An exposed sheet bordered by acidic loops poses a double problem: a binder must cover aromatic and aliphatic side chains without stranding the charges and backbone groups beside them. Here that surface belongs to a DUF3859 domain-containing protein from Bacteroidia, and the binder is a nanobody.

Target sequence: MPKNKPKIELYSYGIYSKWNNTSKELPKLKEITTKIPIEPEVEFGYVLKIKGAKGQLLDYEIHHPPFKDEDGSIMPPFEGQVLIHSNDWDFFLGDTVWEPYNDKAGEWILITKLQNKEIARKKFILYIP

Starting nanobody: QVQLVESGGGLVQAGDSLRVSCAGSGFIFSRYSMGWFRQAPGKEREFVASIFPGGYPYYADSVRGRFTISRDNAESMMYLQMNSLKPEDTAVYYCAASSGGWNPLYNPDGLDYWGQGTQVTVSS

Modelled complex:
């Protein structure tokens, strides 16, 4: 029998509630938008529903405006890996921003990959209100 | 090879202060978000504080105003200054790291790197 392929759905995107540090629940969607105001504690991103991929690794990337780290070098894209713990799994990829805010404005591109294949991509525009 | 090593834990009295430290190696420290988590016996691991690469801090409500997180990127160190300690702060404190502004609490099993922990015990 051929193996079933994982099923991936981009379930929601936009602005989410403040994350809850006492719960494993995902943040709740507040607004469907790709236009994100830069404010303290604003959380943006997307939720994927992933079926049939328990035990596999997700890779993620967050491409951001070319702001600098403390040594003056342009900060590279943020990236990491996440282990998929069940065959019916909800994954939130998101971010907030930090001071200084003005160099965080612009294009943010969130990318998720499974087994070196892109399974989600979303572009957000962050702006100073 | 990435390593995170906590130190500075110990036994203190309620109301005392204590500073725990996390030494990082094997990665470009200044490019990682860093955080402190804690786990008391019989409880799930909980978020305490985090600090973005640029130094912006976040705190759990239970520690806000009492704890201060900081980082020294030149020394590859992160610190947690714990003031006005309470018995409920008793736990093993873990250092964690993730690349960038990603908030690992939403996917705690996806944290890239963890230390082995340091015990903090606050007696009444």
């Amino acid at each position: 029998m051929p193996k079933n392929k994982p099923k991936i759905e981009l379930y929601s995107y936009g602005i989410y509630s403040k994350w809850n540090n006492t719960s494993k629940e995902l943040p709740k969607l507040k607004e469907i938008t790709t236009k994100i105001p830069i404010e303290p504690e604003v959380e943006f991103g997307y939720v994927l529903k992933i079926k049939g991929a328990k035990g596999q690794l997700l890779d993620y990337e967050i491409h951001h405006p070319p702001f600098k780290d403390e040594d003056g070098s342009i900060m590279p894209p943020f990236e990491g890996q996440v282990l998929i713990h069940s065959n019916d799994w909800d994954f939130f990829l998101g971010d907030t921003v930090w001071e200084p805010y003005n160099d965080k404005a612009g294009e943010w591109i969130l990318i998720t990959k499974l087994q070196n294949k892109e399974i989600a991509r979303k572009k957000f525009i962050l702006y100073i209100p | 090879q990435v390593q995170l090593v906590e130190s500075g834990g110990g036994l203190v009295q309620a109301g005392d202060s204590l500073r725990v430290s996390c030494a990082g190696s094997g990665f470009i420290f200044s490019r990682y978000s860093m955080g402190w988590f804690r786990q008391a016996p019989g409880k799930e691991r909980e978020f305490v504080a985090s600090i973005f690469p640029g130094g912006y801090p976040y705190y759990a409500d239970s520690v806000r105003g009492r704890f201060t997180i900081s980082r020294d990127n030149a020394e590859s160190m992160m610190y947690l200054q714990m003031n006005s300690l309470k018995p409920e702060d008793t736990a093993v404190y873990y250092c964690a790291a993730s690349s960038g502004g990603w908030n690992p609490l939403y996917n705690p099993d996806g944290l890239d790197y963890w230390g082995q922990g340091t015990q903090v015990t606050v007696s009444s």

All structures and binding outcomes below are predictions, not measurements. Numbering is sequential along each chain, rather than following an antibody scheme. Each candidate carries mutations made in the template, the best nanobody so far.

## Candidate 1: position 98

S98V, in CDR3, is predicted to tighten the nanobody's hold, and becomes the template. Serine and valine both only graze target Tyr60, so contacts do not explain the gain. Valine's preference for extended backbone may help support the loop.

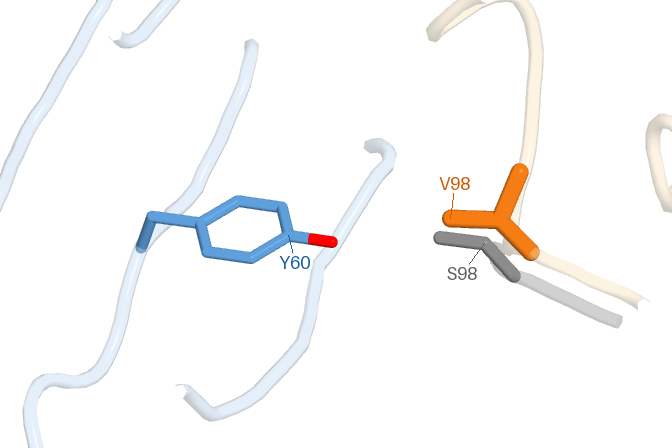
S98V beside target Tyr60, with the old side chain gray, the new one orange and target residues blue. In every panel, a dashed line is a polar contact in that particular model; a bond that most other predictions lack is treated as absent in the text.

## Candidate 2: positions 105 and 112

With L105M and D112G in CDR3, the modelled complex seems about as tightly bound, so the template stays. Leucine rests on target Trp19; the flexible methionine also reaches Asn20, Asn21 and Ser23. Position 112 skims target Gln81 either way. Broader contact need not mean better binding.

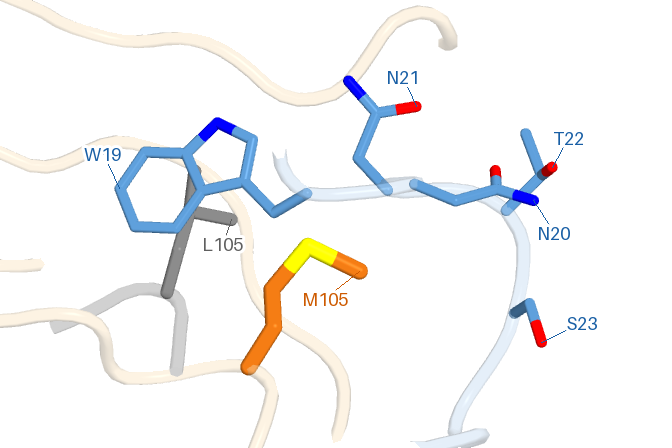
L105M with target Trp19, Asn20, Asn21 and Ser23.

## Candidate 3: positions 52, 54 and 103

The predicted effect of F52T, G54F and N103L is a large reduction in binding. No reliable binding arrangement emerges. In the template's CDR2, Phe52 lies against target Thr96 and Trp98, and Gly54 brushes Trp98. Shrinking one or enlarging the other could spoil that fit, though the CDR3 mutation may also contribute.

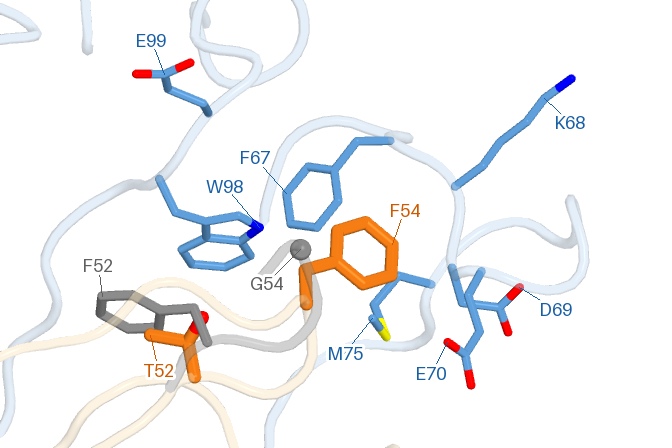
F52T and G54F near target Met75, Trp98 and Glu99.

## Candidate 4: positions 58 and 105

After Y58F and L105E, the predicted interface is far less stable, and the nanobody cannot be placed with confidence. Tyr58 of CDR2, which lay against target Glu41, loses its hydroxyl. A carboxylate replaces the leucine on target Trp19, plausibly a costly group to bury.

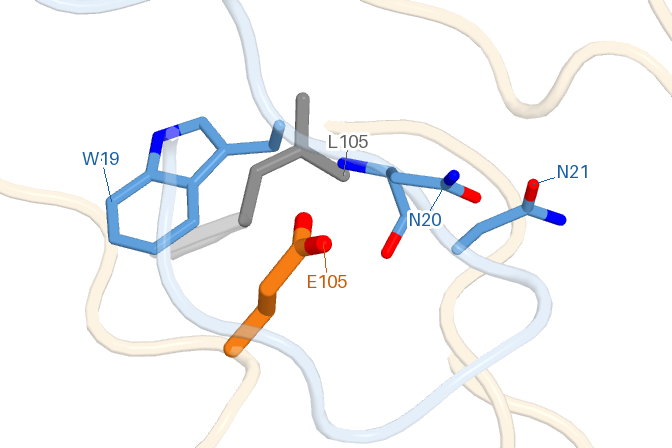
L105E with target Trp19, Asn20 and Asn21.

## Candidate 5: positions 30, 58 and 99

The S30T, Y58F and S99T variant underperforms the template in predicted binding. In CDR1, Thr30 gains contact with target Glu70 and a hydrogen bond to Asp71. In CDR3, Thr99 bonds to the backbone of target Glu79. Phe58, however, draws back from target Glu41. Both Y58F candidates fare worse, which casts suspicion on that mutation without isolating it.

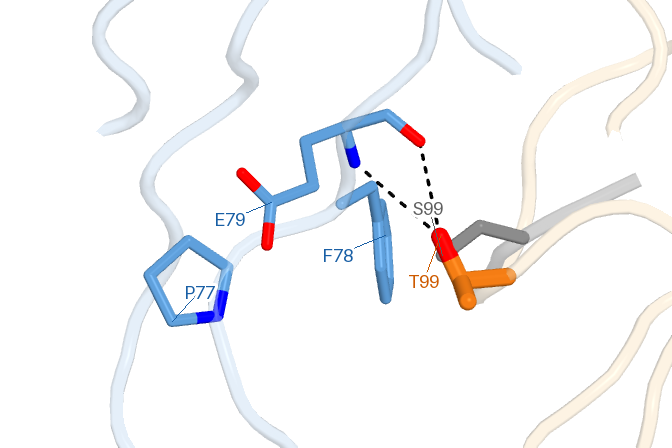
S99T with target Pro77, Phe78 and Glu79.

## Candidate 6: positions 104 and 112

P104L and D112Q leave the predicted hold tighter, and both enter the template. The nanobody shifts: where proline grazed target Trp19, Leu104 lies against Tyr60, Val82 and Phe91, a hydrophobic patch suited to leucine. Gln112 settles onto target Gln81. Binder Ser99 and Asn103 gain hydrogen bonds to the backbone of target Tyr60 and Phe92, respectively. The gain may reflect this whole repositioning of CDR3.

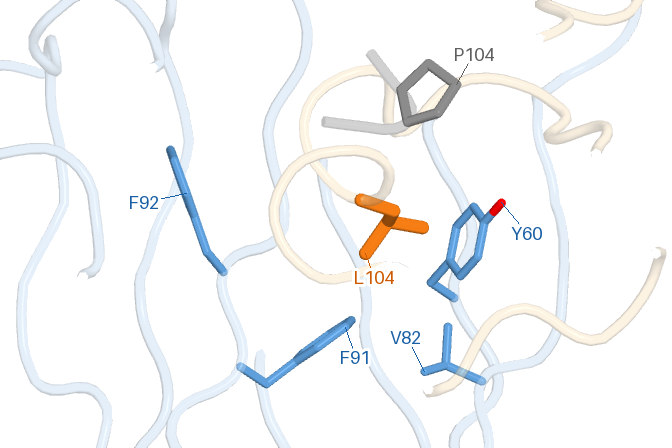
P104L with target Tyr60, Val82 and Phe91, the old binder overlaid on the new pose.

## Candidate 7: positions 54, 56 and 100

With G54L, Y56K and G100L, the modelled complex seems far more loosely bound, and its geometry is uncertain. The tyrosine that hydrogen-bonded to target Glu41 is gone. Gly54 sat near target Trp98, and Gly100 near Tyr60, Ile62, Phe78 and Asp95. Leucines may crowd these spots or forbid backbone angles that glycine allows.

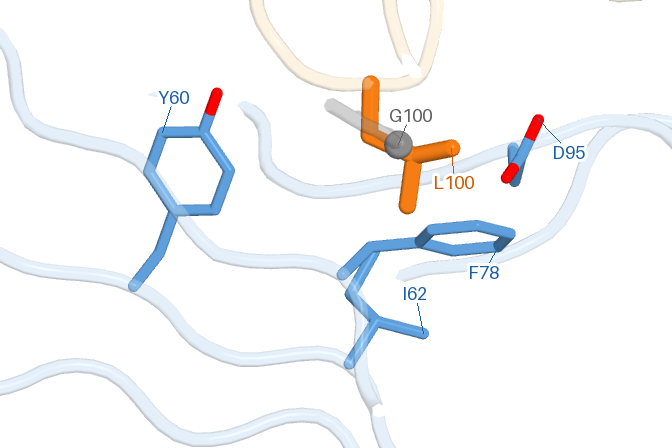
G100L among target Tyr60, Ile62, Phe78 and Asp95.

## Candidate 8: positions 52, 53 and 56

The predicted effect of F52H, P53I and Y56R is an improvement, and all three CDR2 mutations are carried forward. His52 keeps phenylalanine's contacts with target Thr96 and Trp98. Ile53 touches target Trp98, as proline did, and adds hydrophobic contact with Phe78. Arg56 trades tyrosine's hydrogen bond to target Glu41 for packing there, a salt bridge with Glu43 and a hydrogen bond to Thr96. Any of these could contribute.

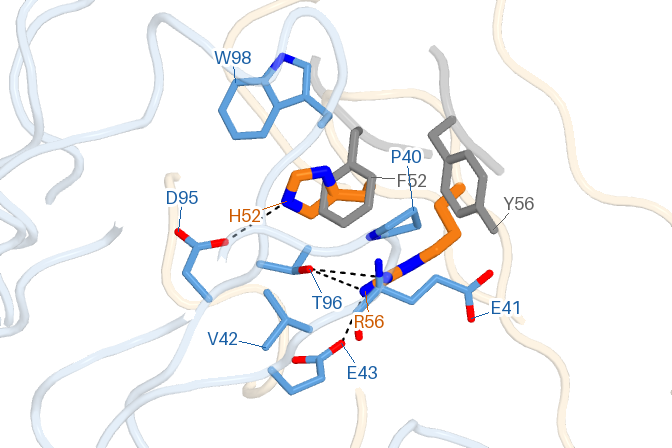
F52H and Y56R with target Glu41, Glu43, Thr96 and Trp98.

## Candidate 9: positions 56 and 103

After R56S and N103G, the predicted interface is about as stable as before, and the template stands. Ser56 makes no lasting contact, and Gly103 gives up asparagine's hydrogen bonds to the backbone of target Phe92 and Gly94. Those bonds and the arginine's salt bridge thus appear dispensable, perhaps because they barely repay the cost of displacing water.

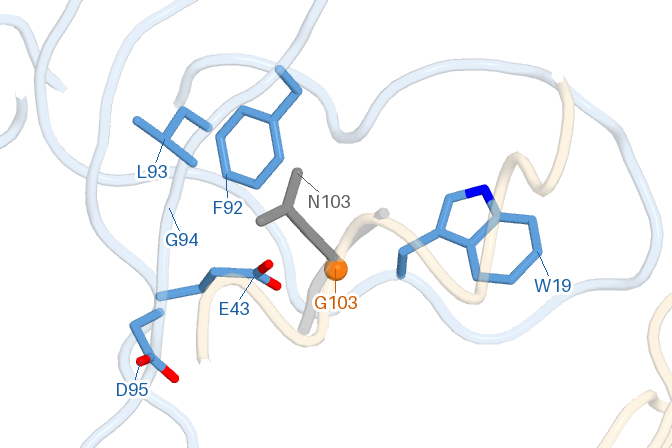
N103G with target Glu43, Phe92 and Gly94.

## Candidate 10: positions 54, 99 and 103

The G54T, S99Y and N103Q variant falls far below the template in predicted binding. Thr54 presses on target Trp98. Tyr99 covers target Pro76, Phe78 and Glu79, but serine's bonds to the Tyr60 and Glu79 backbone disappear. Gln103 keeps the bond to target Phe92 and loses that to Gly94. All three side chains grow, so crowding is a reasonable inference.

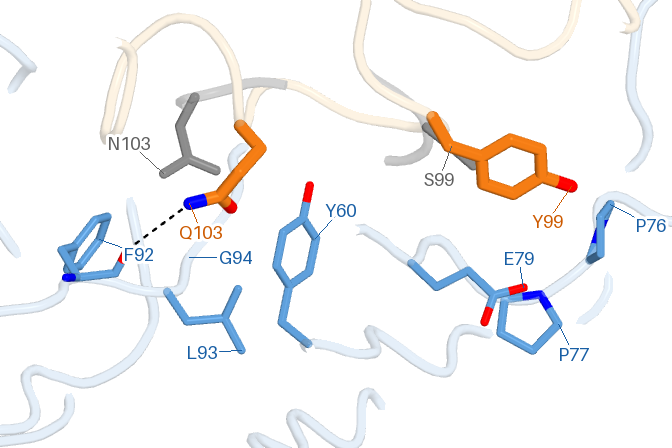
S99Y and N103Q with target Tyr60, Glu79 and Phe92, the old binder overlaid on the new pose.

## Candidate 11: positions 31, 56 and 110

R31N, R56L and G110D leave the predicted hold much looser. In CDR1, Asn31 touches only target Met75, losing arginine's salt bridge with Asp69, hydrogen bond to Ser73 and contact with Pro76. Leu56 disengages, although serine did so without evident cost. In CDR3, Asp110 loses glycine's backbone pairing with target Leu83 and puts a charge against nonpolar Val82. Positions 31 and 110 are the likelier causes.

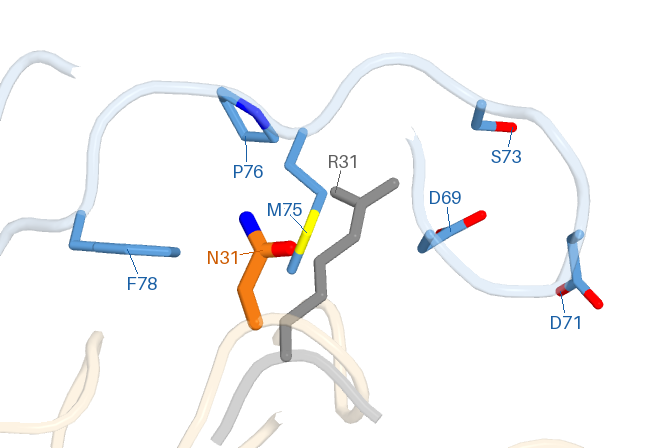
R31N with target Asp69, Ser73, Met75 and Pro76.

## Candidate 12: position 109

With D109S in CDR3, the modelled complex seems about as tightly bound. Aspartate rests on target His85, whereas serine hardly reaches it, suggesting that this contact contributes little.

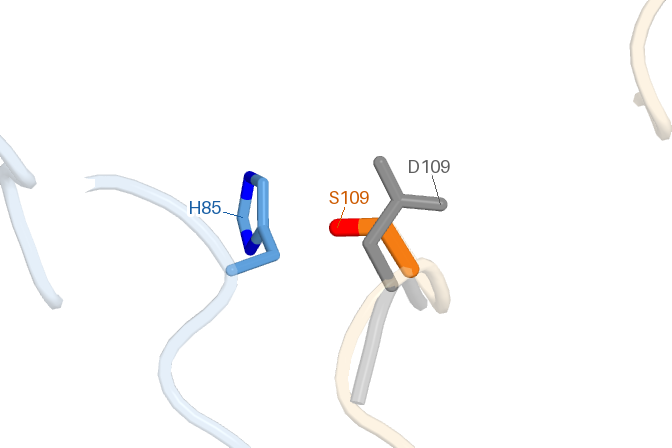
D109S beside target His85.

## Candidate 13: position 109

The predicted effect of D109H is also neutral, so aspartate remains. Histidine keeps the contact with target His85. Evidently neither a negative charge nor a particular size is required here.

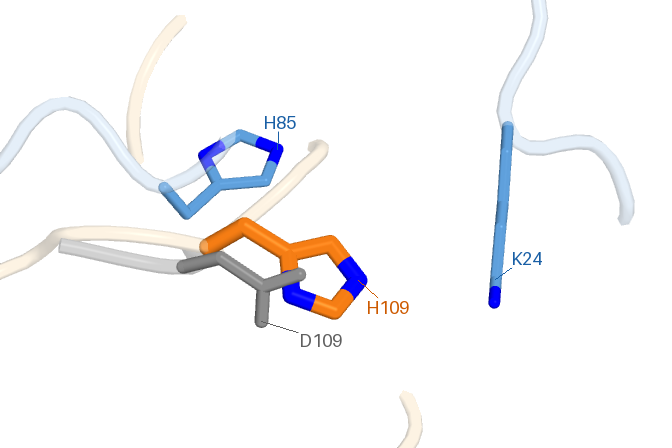
D109H with target Lys24 and His85.

## Candidate 14: positions 104 and 109

After L104E and D109N, the predicted interface is far less stable. Asn109 still rests on target His85, while Glu104 keeps leucine's contact with target Tyr60 but loses Phe91. Since position 109 tolerates other substitutions, the charge on the hydrophobic patch is the probable cause.

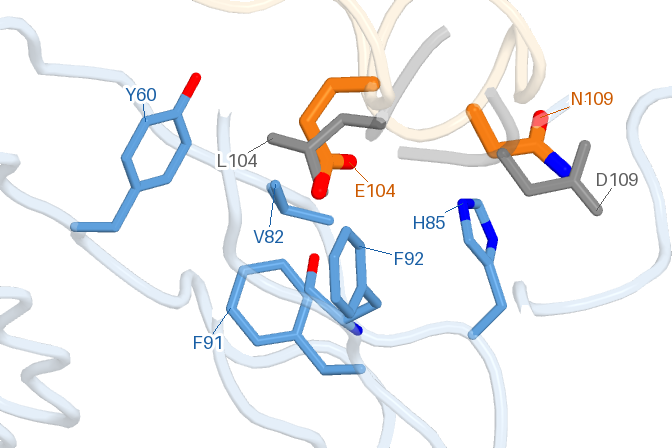
L104E and D109N with target Tyr60, His85 and Phe91.

## Candidate 15: position 31

The R31H variant parallels the template in predicted binding and is not adopted. Histidine replaces the salt bridge to target Asp69 with a hydrogen bond and still covers Met75 and Pro76. Packing plus a polar partner may be enough.

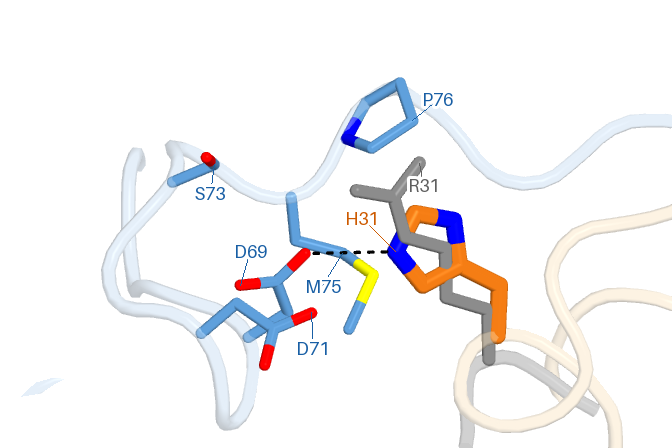
R31H with target Asp69, Met75 and Pro76.

## What the target asks of a binder

The best design is candidate 8, carrying S98V, P104L, D112Q, F52H, P53I and Y56R. Its predicted binding is far better than the starting nanobody's, and its interface is modelled confidently.

Final nanobody: QVQLVESGGGLVQAGDSLRVSCAGSGFIFSRYSMGWFRQAPGKEREFVASIHIGGRPYYADSVRGRFTISRDNAESMMYLQMNSLKPEDTAVYYCAAVSGGWNLLYNPDGLQYWGQGTQVTVSS

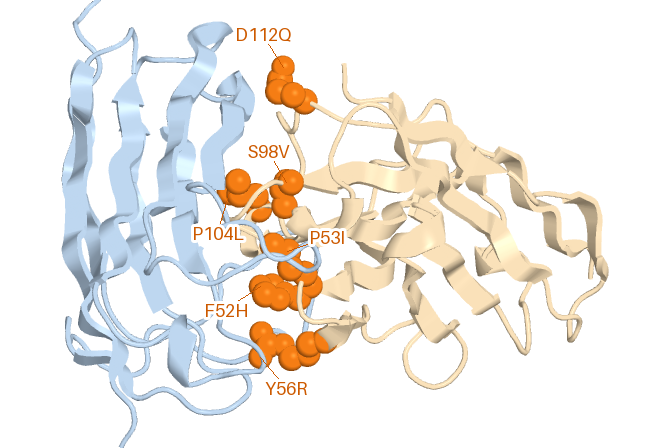
The final complex, with the target pale blue, the binder pale orange and side chains that differ from the start as orange spheres.

The predictions favor hydrophobic cover for the target's aromatics: binder Leu104 on Tyr60 and Phe91, Ile53 on Phe78 and Trp98, and a ring at 52 against Thr96 and Trp98. They also favor valine at 98, and arginine or histidine at 31 to meet target Asp69, Met75 and Pro76. Binder Tyr58 and Tyr106 rest on target Trp19, and Gln112 on Gln81.

Where the backbones approach, the predictions favor keeping Ser99 and the glycines at 54, 100 and 110, though these were only changed alongside other mutations. Position 109 is permissive, and 56 and 103 tolerate smaller residues. Avoid carboxylates against nonpolar surface, as at 104, 105 and 110, and bulk that adds contact at the expense of backbone hydrogen bonds.